Client: The target is a YdhG-like domain-containing protein from the Terrabacteria group: MATKSKNDSAAVEAYLATLPQNEQDALESLRRLIKETVPQVEERISYGTTVMFSLGHDLVGFVSQKKHLSFFTASPKLAAAMKDEITKTHKVSGATIHFTPDNPLPTPLVEKIIKARLSENKASRRLNNGLEA

The starting nanobody, numbered sequentially, is: DVQLVESGGGSVQAGGSLRLSCAASGRVEDILFVAWFRQAPGKEREFVVAINFKTGYTSYADSVKGRFTISVDNAKDTVYLQMNSLKPEDTAVYYCAAMLPTGLYDDSGLYWGLGTQVTVSS

A model of the two together, with the target as the first chain:
Amino acid sequence: MATKSKNDSAAVEAYLATLPQNEQDALESLRRLIKETVPQVEERISYGTTVMFSLGHDLVGFVSQKKHLSFFTASPKLAAAMKDEITKTHKVSGATIHFTPDNPLPTPLVEKIIKARLSENKASRRLNNGLEA
Amino acid sequence: DVQLVESGGGSVQAGGSLRLSCAASGRVEDILFVAWFRQAPGKEREFVVAINFKTGYTSYADSVKGRFTISVDNAKDTVYLQMNSLKPEDTAVYYCAAMLPTGLYDDSGLYWGLGTQVTVSS
């Protein structure tokens, strides 16, 4: 119980600190943007070493991979719907957008994805509550 | 699935040195990285340094760069934190923590030691 704590931000901090400096800087910038966009967002490490951000349900995440960084939209449907916009500058694979420290995700794109994910999660919550009534 | 035991804390005057140890047992071969954190009374826990066991890459908090050095003795499954030029601001309980791989749907967290007290007098 006490050995695995609620301090998921500590795990995220430690994970990022083990990355090369350029990746660390890029992911810290992305982490800051996510937290500013959703101030009450919770962060944790899940799905191996992915940093996941959630508010009740998973919203978005990121991870460092061998040849690139990945931004996880947590919604293949959303990624597909935004594919034309995303592929102007970045590669999309399923629910994931590939980026690098030298080609970061544009701030407006990240904000748009997060807001769409919040909307998707709210719609899902309303449906579940309505069906159970 | 890993146990961590810190040692080497104590009292020292400003400008002095201490060497902390973090002895690991259990699933030590699975450790992805180790980090040191510290917590002073009435303050939030603060990141100090981390080391990636696969790559050896290290990163330090700005407040300790150039004064603290992390190292690993794989034969003893022990991580060391050499703390030089200590300041009263370094007074805290120091914790080592380790990350191990988890299953695909399991949440990950740090496995924590119990901590060791470091006190730096003016």

Consultant: Every structure here, and every verdict on binding, is computed rather than measured.

Client: With Leu32→Met, Tyr57→Asn and Leu104→Met, is the nanobody a tighter or looser binder?

Consultant: Neither; predicted affinity is about the same, so the start remains the working design. The methionines settle against target Thr49 and Tyr47, which the leucines only grazed. Asn57 trades ring packing on target Thr18, Leu19 and Pro20 for backbone hydrogen bonds to the first two. Gains and losses may cancel.

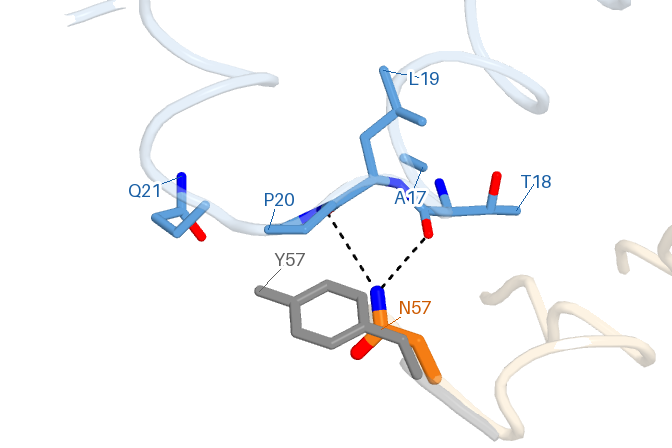
Tyr57→Asn beside target Thr18 to Pro20, with the old side chain gray, the new one orange and the target blue. Here and below, any dashes link polar atoms that lie close in one sampled model; a bond that most other predictions lack is treated as absent in the text.

Client: How would Leu32→Tyr with Met99→Leu change the interaction?

Consultant: They are predicted to strengthen it, making this the working design. In CDR1, Tyr32 packs against target Tyr15 and Thr49, where leucine hardly reached Thr49. In CDR3, Leu99 eases off target Ile45, while Pro101 gains contact with target Gly48 and Thr49. The broad ring plausibly helps, though neither mutation appears alone.

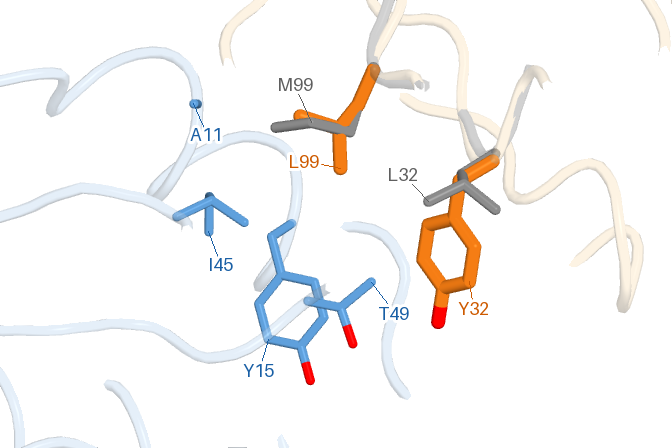
Leu32→Tyr and Met99→Leu with target Tyr15, Ile45 and Thr49.

Client: Are Tyr57→Ser and Leu104→Gln together beneficial, detrimental or neutral?

Consultant: Detrimental, by prediction, so they are dropped. Tyr57 in CDR2 covered target Thr18 to Pro20 and hydrogen-bonded to the backbone of target Gln21; serine only brushes Thr18. Position 104 skims target Tyr47 either way, so the uncovered patch is the likelier cause.

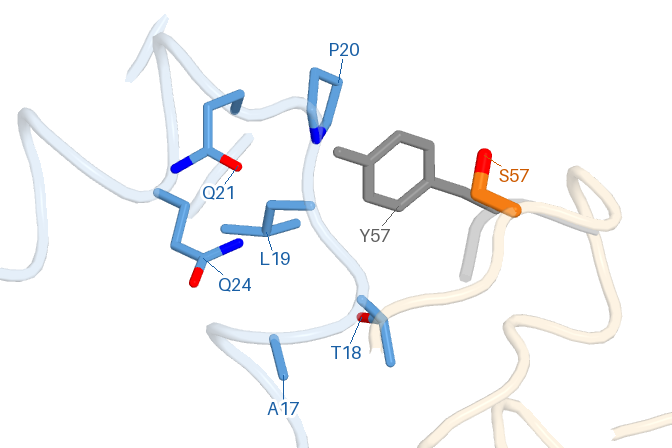
Tyr57→Ser beside target Thr18 to Gln21.

Client: Would Tyr57→His with Leu99→Arg strengthen the grip?

Consultant: No, the modelled grip is far weaker, and the working design stands. His57 keeps target Thr18 and Leu19 but loses Pro20 and Gln21. Arg99 reaches target Ile45 and the Gly48 backbone, while the binder's Ser108 loses its backbone pairing with Ile45. The long, charged arginine may push CDR3 off that target strand.

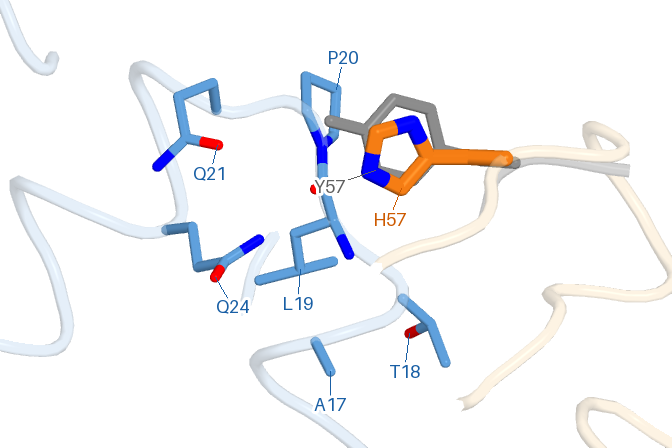
Tyr57→His beside target Thr18 to Gln21.

Client: Is the variant with Asp107→Gln and Ser108→Ile tighter or looser?

Consultant: Much looser in the prediction, and it is discarded. Asp107 made a salt bridge with target Arg44 and a hydrogen bond to Ser46; Ser108 bonded to the target backbone at Ile45 and Gly48. The variant has no reliable placement, so I cannot say what replaces those contacts or which mutation matters more.

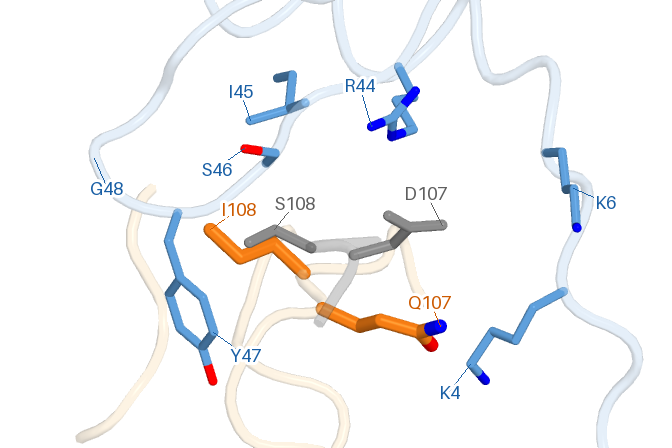
Asp107→Gln and Ser108→Ile near target Arg44 to Gly48.

Client: What would Asp106→Lys and Gly109→Lys do to the interaction?

Consultant: They are expected to strengthen it, and both join the working design. Asp106 merely skimmed target Ser46 and Tyr47. Lys106 bonds to both through its backbone and packs on Tyr47, as suits a long side chain beside a ring. Position 109 still only grazes target Asp8, so Lys106 seems the likelier contributor.

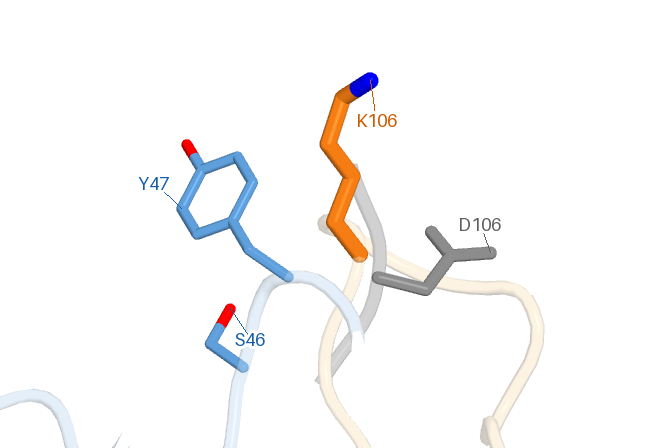
Asp106→Lys with target Ser46 and Tyr47.

Client: Which label fits Glu29→Ser with Ser108→Asn?

Consultant: Detrimental, as computed, so the pair is set aside. Position 29 has no stable target contact before or after, and Asn108 keeps serine's contacts with target Ile45 and Gly48. The contacts don't explain this loss.

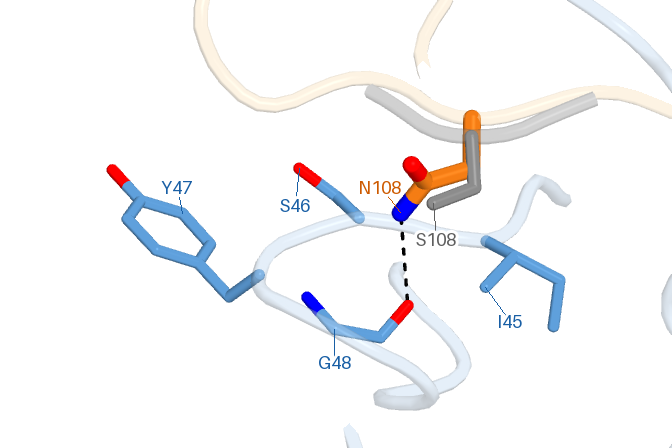
Ser108→Asn along target Ile45 to Gly48.

Client: Do Tyr32→Trp and Leu110→Phe tighten the hold?

Consultant: No, the predicted hold is far weaker, and neither is kept. Trp32 touches target Gly48 and Thr49, as tyrosine did. Phe110 adds Ala14 to leucine's contacts with Ala10 and Ala11 on the target helix, but the binder's hydrogen bonds from Ser59 to target Gln24 and from Asp107 to target Ser46 disappear. Bulkier rings may prop the surfaces apart.

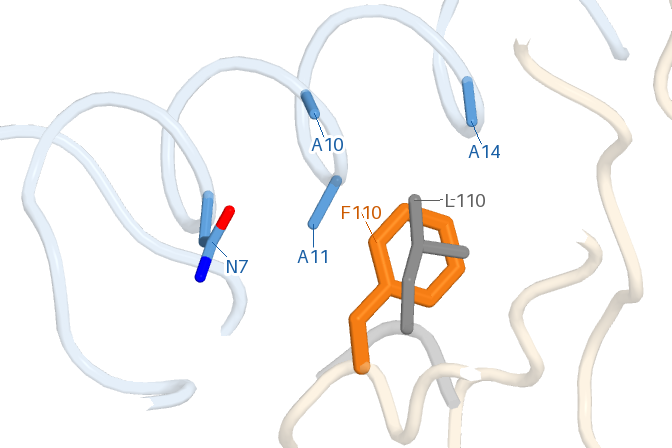
Leu110→Phe against target Ala10, Ala11 and Ala14.

Client: Tighter or looser with Tyr57→His, Gly103→Tyr and Ser108→Asn?

Consultant: Tighter, the prediction says, and this becomes the working design. Tyr103 packs on target Tyr47 and Gly48, where glycine had no lasting contact. His57 preserves the packing on target Thr18 to Pro20 and adds backbone hydrogen bonds there, while Asn108 adds one to the backbone of target Ser46. His57 and Asn108 each appeared in a losing variant, so context seems to matter; Tyr103 may be decisive, but it is not isolated.

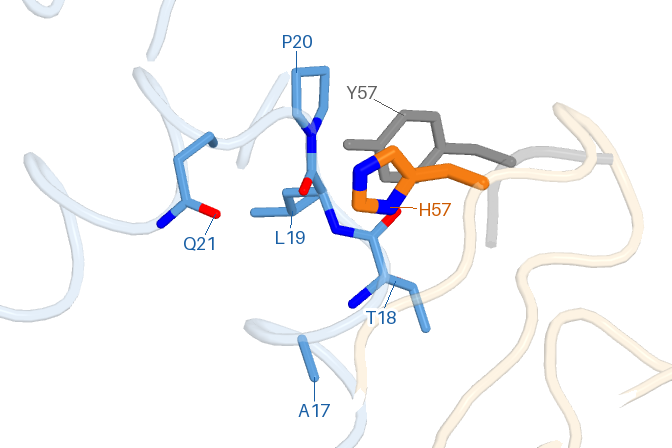
Tyr57→His beside target Thr18, Leu19 and Pro20.

Client: How would Phe33→Tyr, Ser59→Gly and Asn108→Ile affect binding?

Consultant: They would weaken it greatly, by prediction, so the working design stays. Tyr33 loses target Ala14, and Gly59 scarcely reaches target Ala17. Ile108 packs on target Ile45 to Tyr47 but loses all of asparagine's hydrogen bonds. Both variants with Ile108 fare badly, suggesting that this exposed target backbone wants a polar partner.

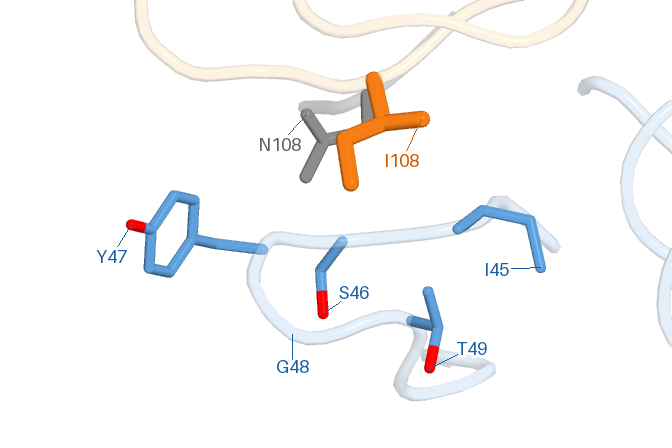
Asn108→Ile along target Ile45 to Gly48.

Client: Beneficial, detrimental or neutral for Pro101→Ser with Leu104→Thr?

Consultant: The computed label is detrimental, and both are dropped. Proline rested on target Gly48 and Thr49, which serine barely meets, and Thr104 loses leucine's faint contact with target Tyr47. Proline may supply both packing and loop stiffness.

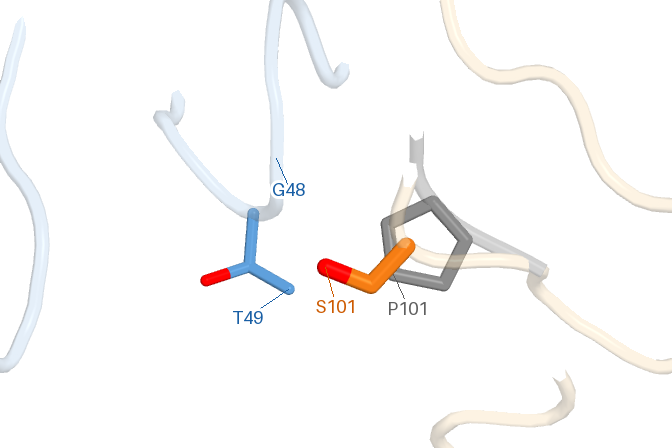
Pro101→Ser with target Gly48 and Thr49.

Client: Would Leu99→Ile, Lys109→Tyr and Leu110→Met improve the grip?

Consultant: No, it is modelled as far weaker, so none carries forward. Ile99 packs more fully on target Ile45, Tyr109 reaches target Lys4, and Met110 adds target Ser5 and Asn7. Meanwhile the binder's Tyr103 leaves target Tyr47, and Lys106 loses a salt bridge with target Asp58. Contacts near the target's N-terminus apparently don't repay those losses.

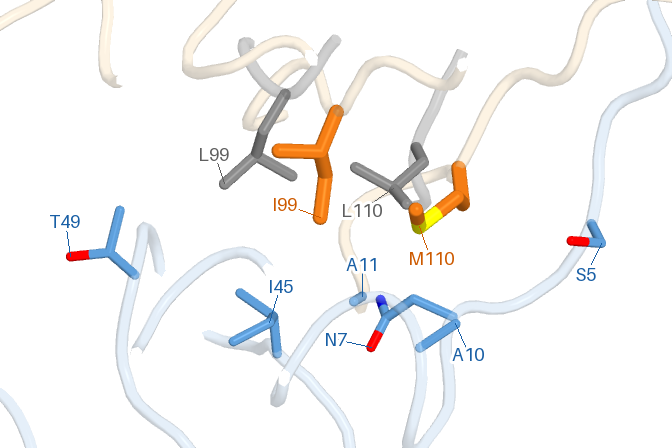
Leu99→Ile and Leu110→Met with target Ser5, Asn7, Ala10, Ala11 and Ile45.

Client: Is binding tighter or looser with Tyr105→Glu and Asp107→Asn?

Consultant: Neither; predicted affinity roughly matches the working design, which stays. Glu105 pairs its backbone with target Tyr47, and Asn107 packs on target Arg44. Both original residues only graze the target in this design, which may explain the tolerance.

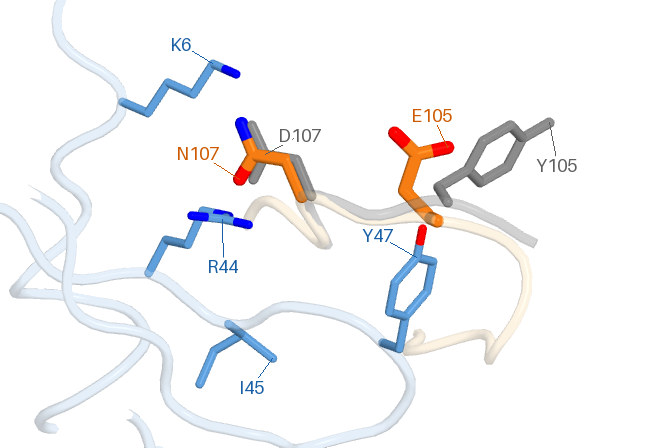
Tyr105→Glu and Asp107→Asn near target Arg44, Ile45 and Tyr47.

Client: How would His57→Gln, Lys106→Gln and Leu110→Ser alter the interaction?

Consultant: They are expected to weaken it severely, and are discarded. His57 held target Thr18 to Pro20, Lys106 engaged target Tyr47 and Asp58, and Leu110 covered target Ala10 and Ala11. No dependable pose emerges, perhaps because three separate anchors change at once.

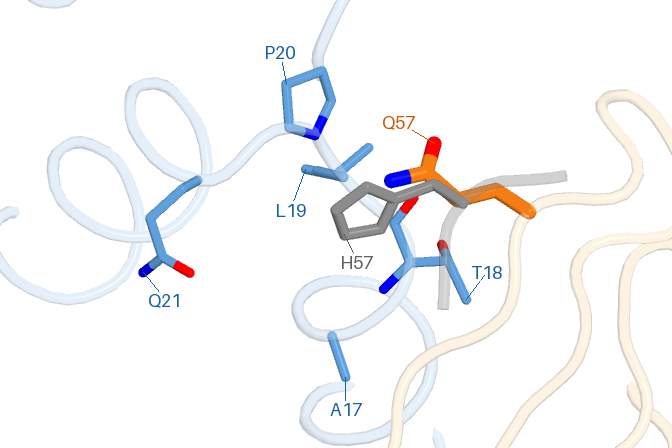
His57→Gln near target Thr18, Leu19 and Pro20.

Client: How would you label Pro101→Ser with Thr102→Ser?

Consultant: Predicted detrimental, so the working design holds. Ser102 retains threonine's backbone bond with target Gly48, while Ser101 again loses most contact with target Gly48 and Thr49. Two losses sharing Pro101→Ser point toward the proline.

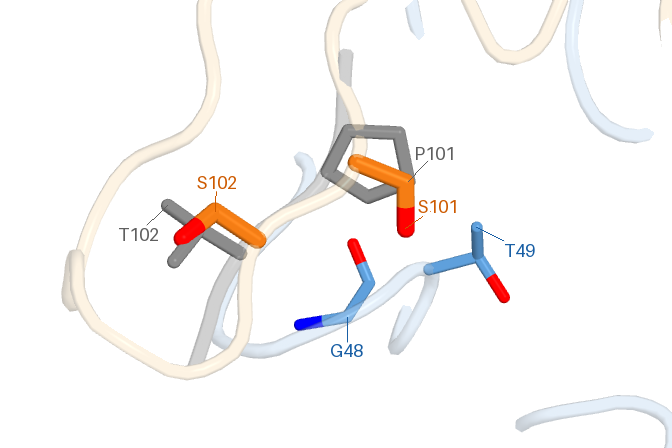
Pro101→Ser and Thr102→Ser with target Gly48 and Thr49.

Client: Would Tyr32→Leu, Pro101→Arg and Tyr105→Glu strengthen the grip?

Consultant: No, the computed grip weakens sharply, and they are not kept. Leu32 gives up target Tyr15 and most contact with Thr49, while Arg101 finds no steady partner. The binder's Thr102 also loses its bond to target Gly48, and Tyr103 leaves target Tyr47. Glu105 stays peripheral and was tolerated earlier, so the other two are likelier causes.

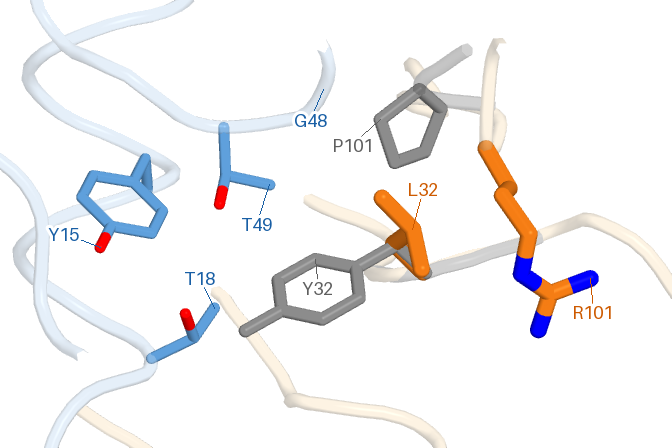
Tyr32→Leu and Pro101→Arg with target Tyr15, Gly48 and Thr49.

Client: Which design is best overall?

Consultant: The one carrying Leu32→Tyr, Tyr57→His, Met99→Leu, Gly103→Tyr, Asp106→Lys, Ser108→Asn and Gly109→Lys. It is predicted to bind far better than the start, with a confidently modelled interface.

Its sequence is: DVQLVESGGGSVQAGGSLRLSCAASGRVEDIYFVAWFRQAPGKEREFVVAINFKTGHTSYADSVKGRFTISVDNAKDTVYLQMNSLKPEDTAVYYCAALLPTYLYKDNKLYWGLGTQVTVSS

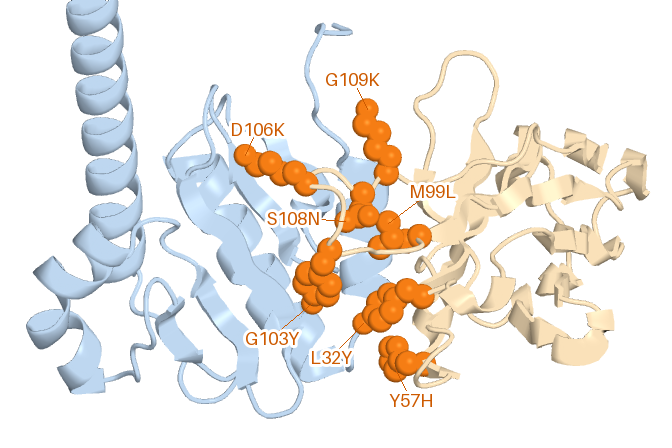
The final complex, with the target pale blue, the binder pale orange and the changed side chains as orange spheres.

Client: What does this target want from a binder?

Consultant: The predictions favor covering two patches. On the target's alanine-rich helix, the binder's Phe33, Phe37, Phe47, Leu110 and Trp112 provide nonpolar packing. Just beyond it, target Thr18 to Pro20 suits a ring at binder position 57, with histidine also bonding to the backbone.

Along target Ile45 to Thr49, they favor backbone hydrogen bonds from binder positions 102, 106 and 108, with a small polar side chain at 108. Around these, they favor Tyr32 and Pro101 against target Thr49, Tyr103 against target Tyr47, and Lys106 reaching target Asp58. Binder positions 105 and 107 look more forgiving in the final design.

They disfavor replacing Pro101 or Leu110, and placing serine at 57, arginine at 99 or isoleucine at 108, though each of these comes from combined mutations. Extra contacts tend not to pay when existing hydrogen bonds are lost.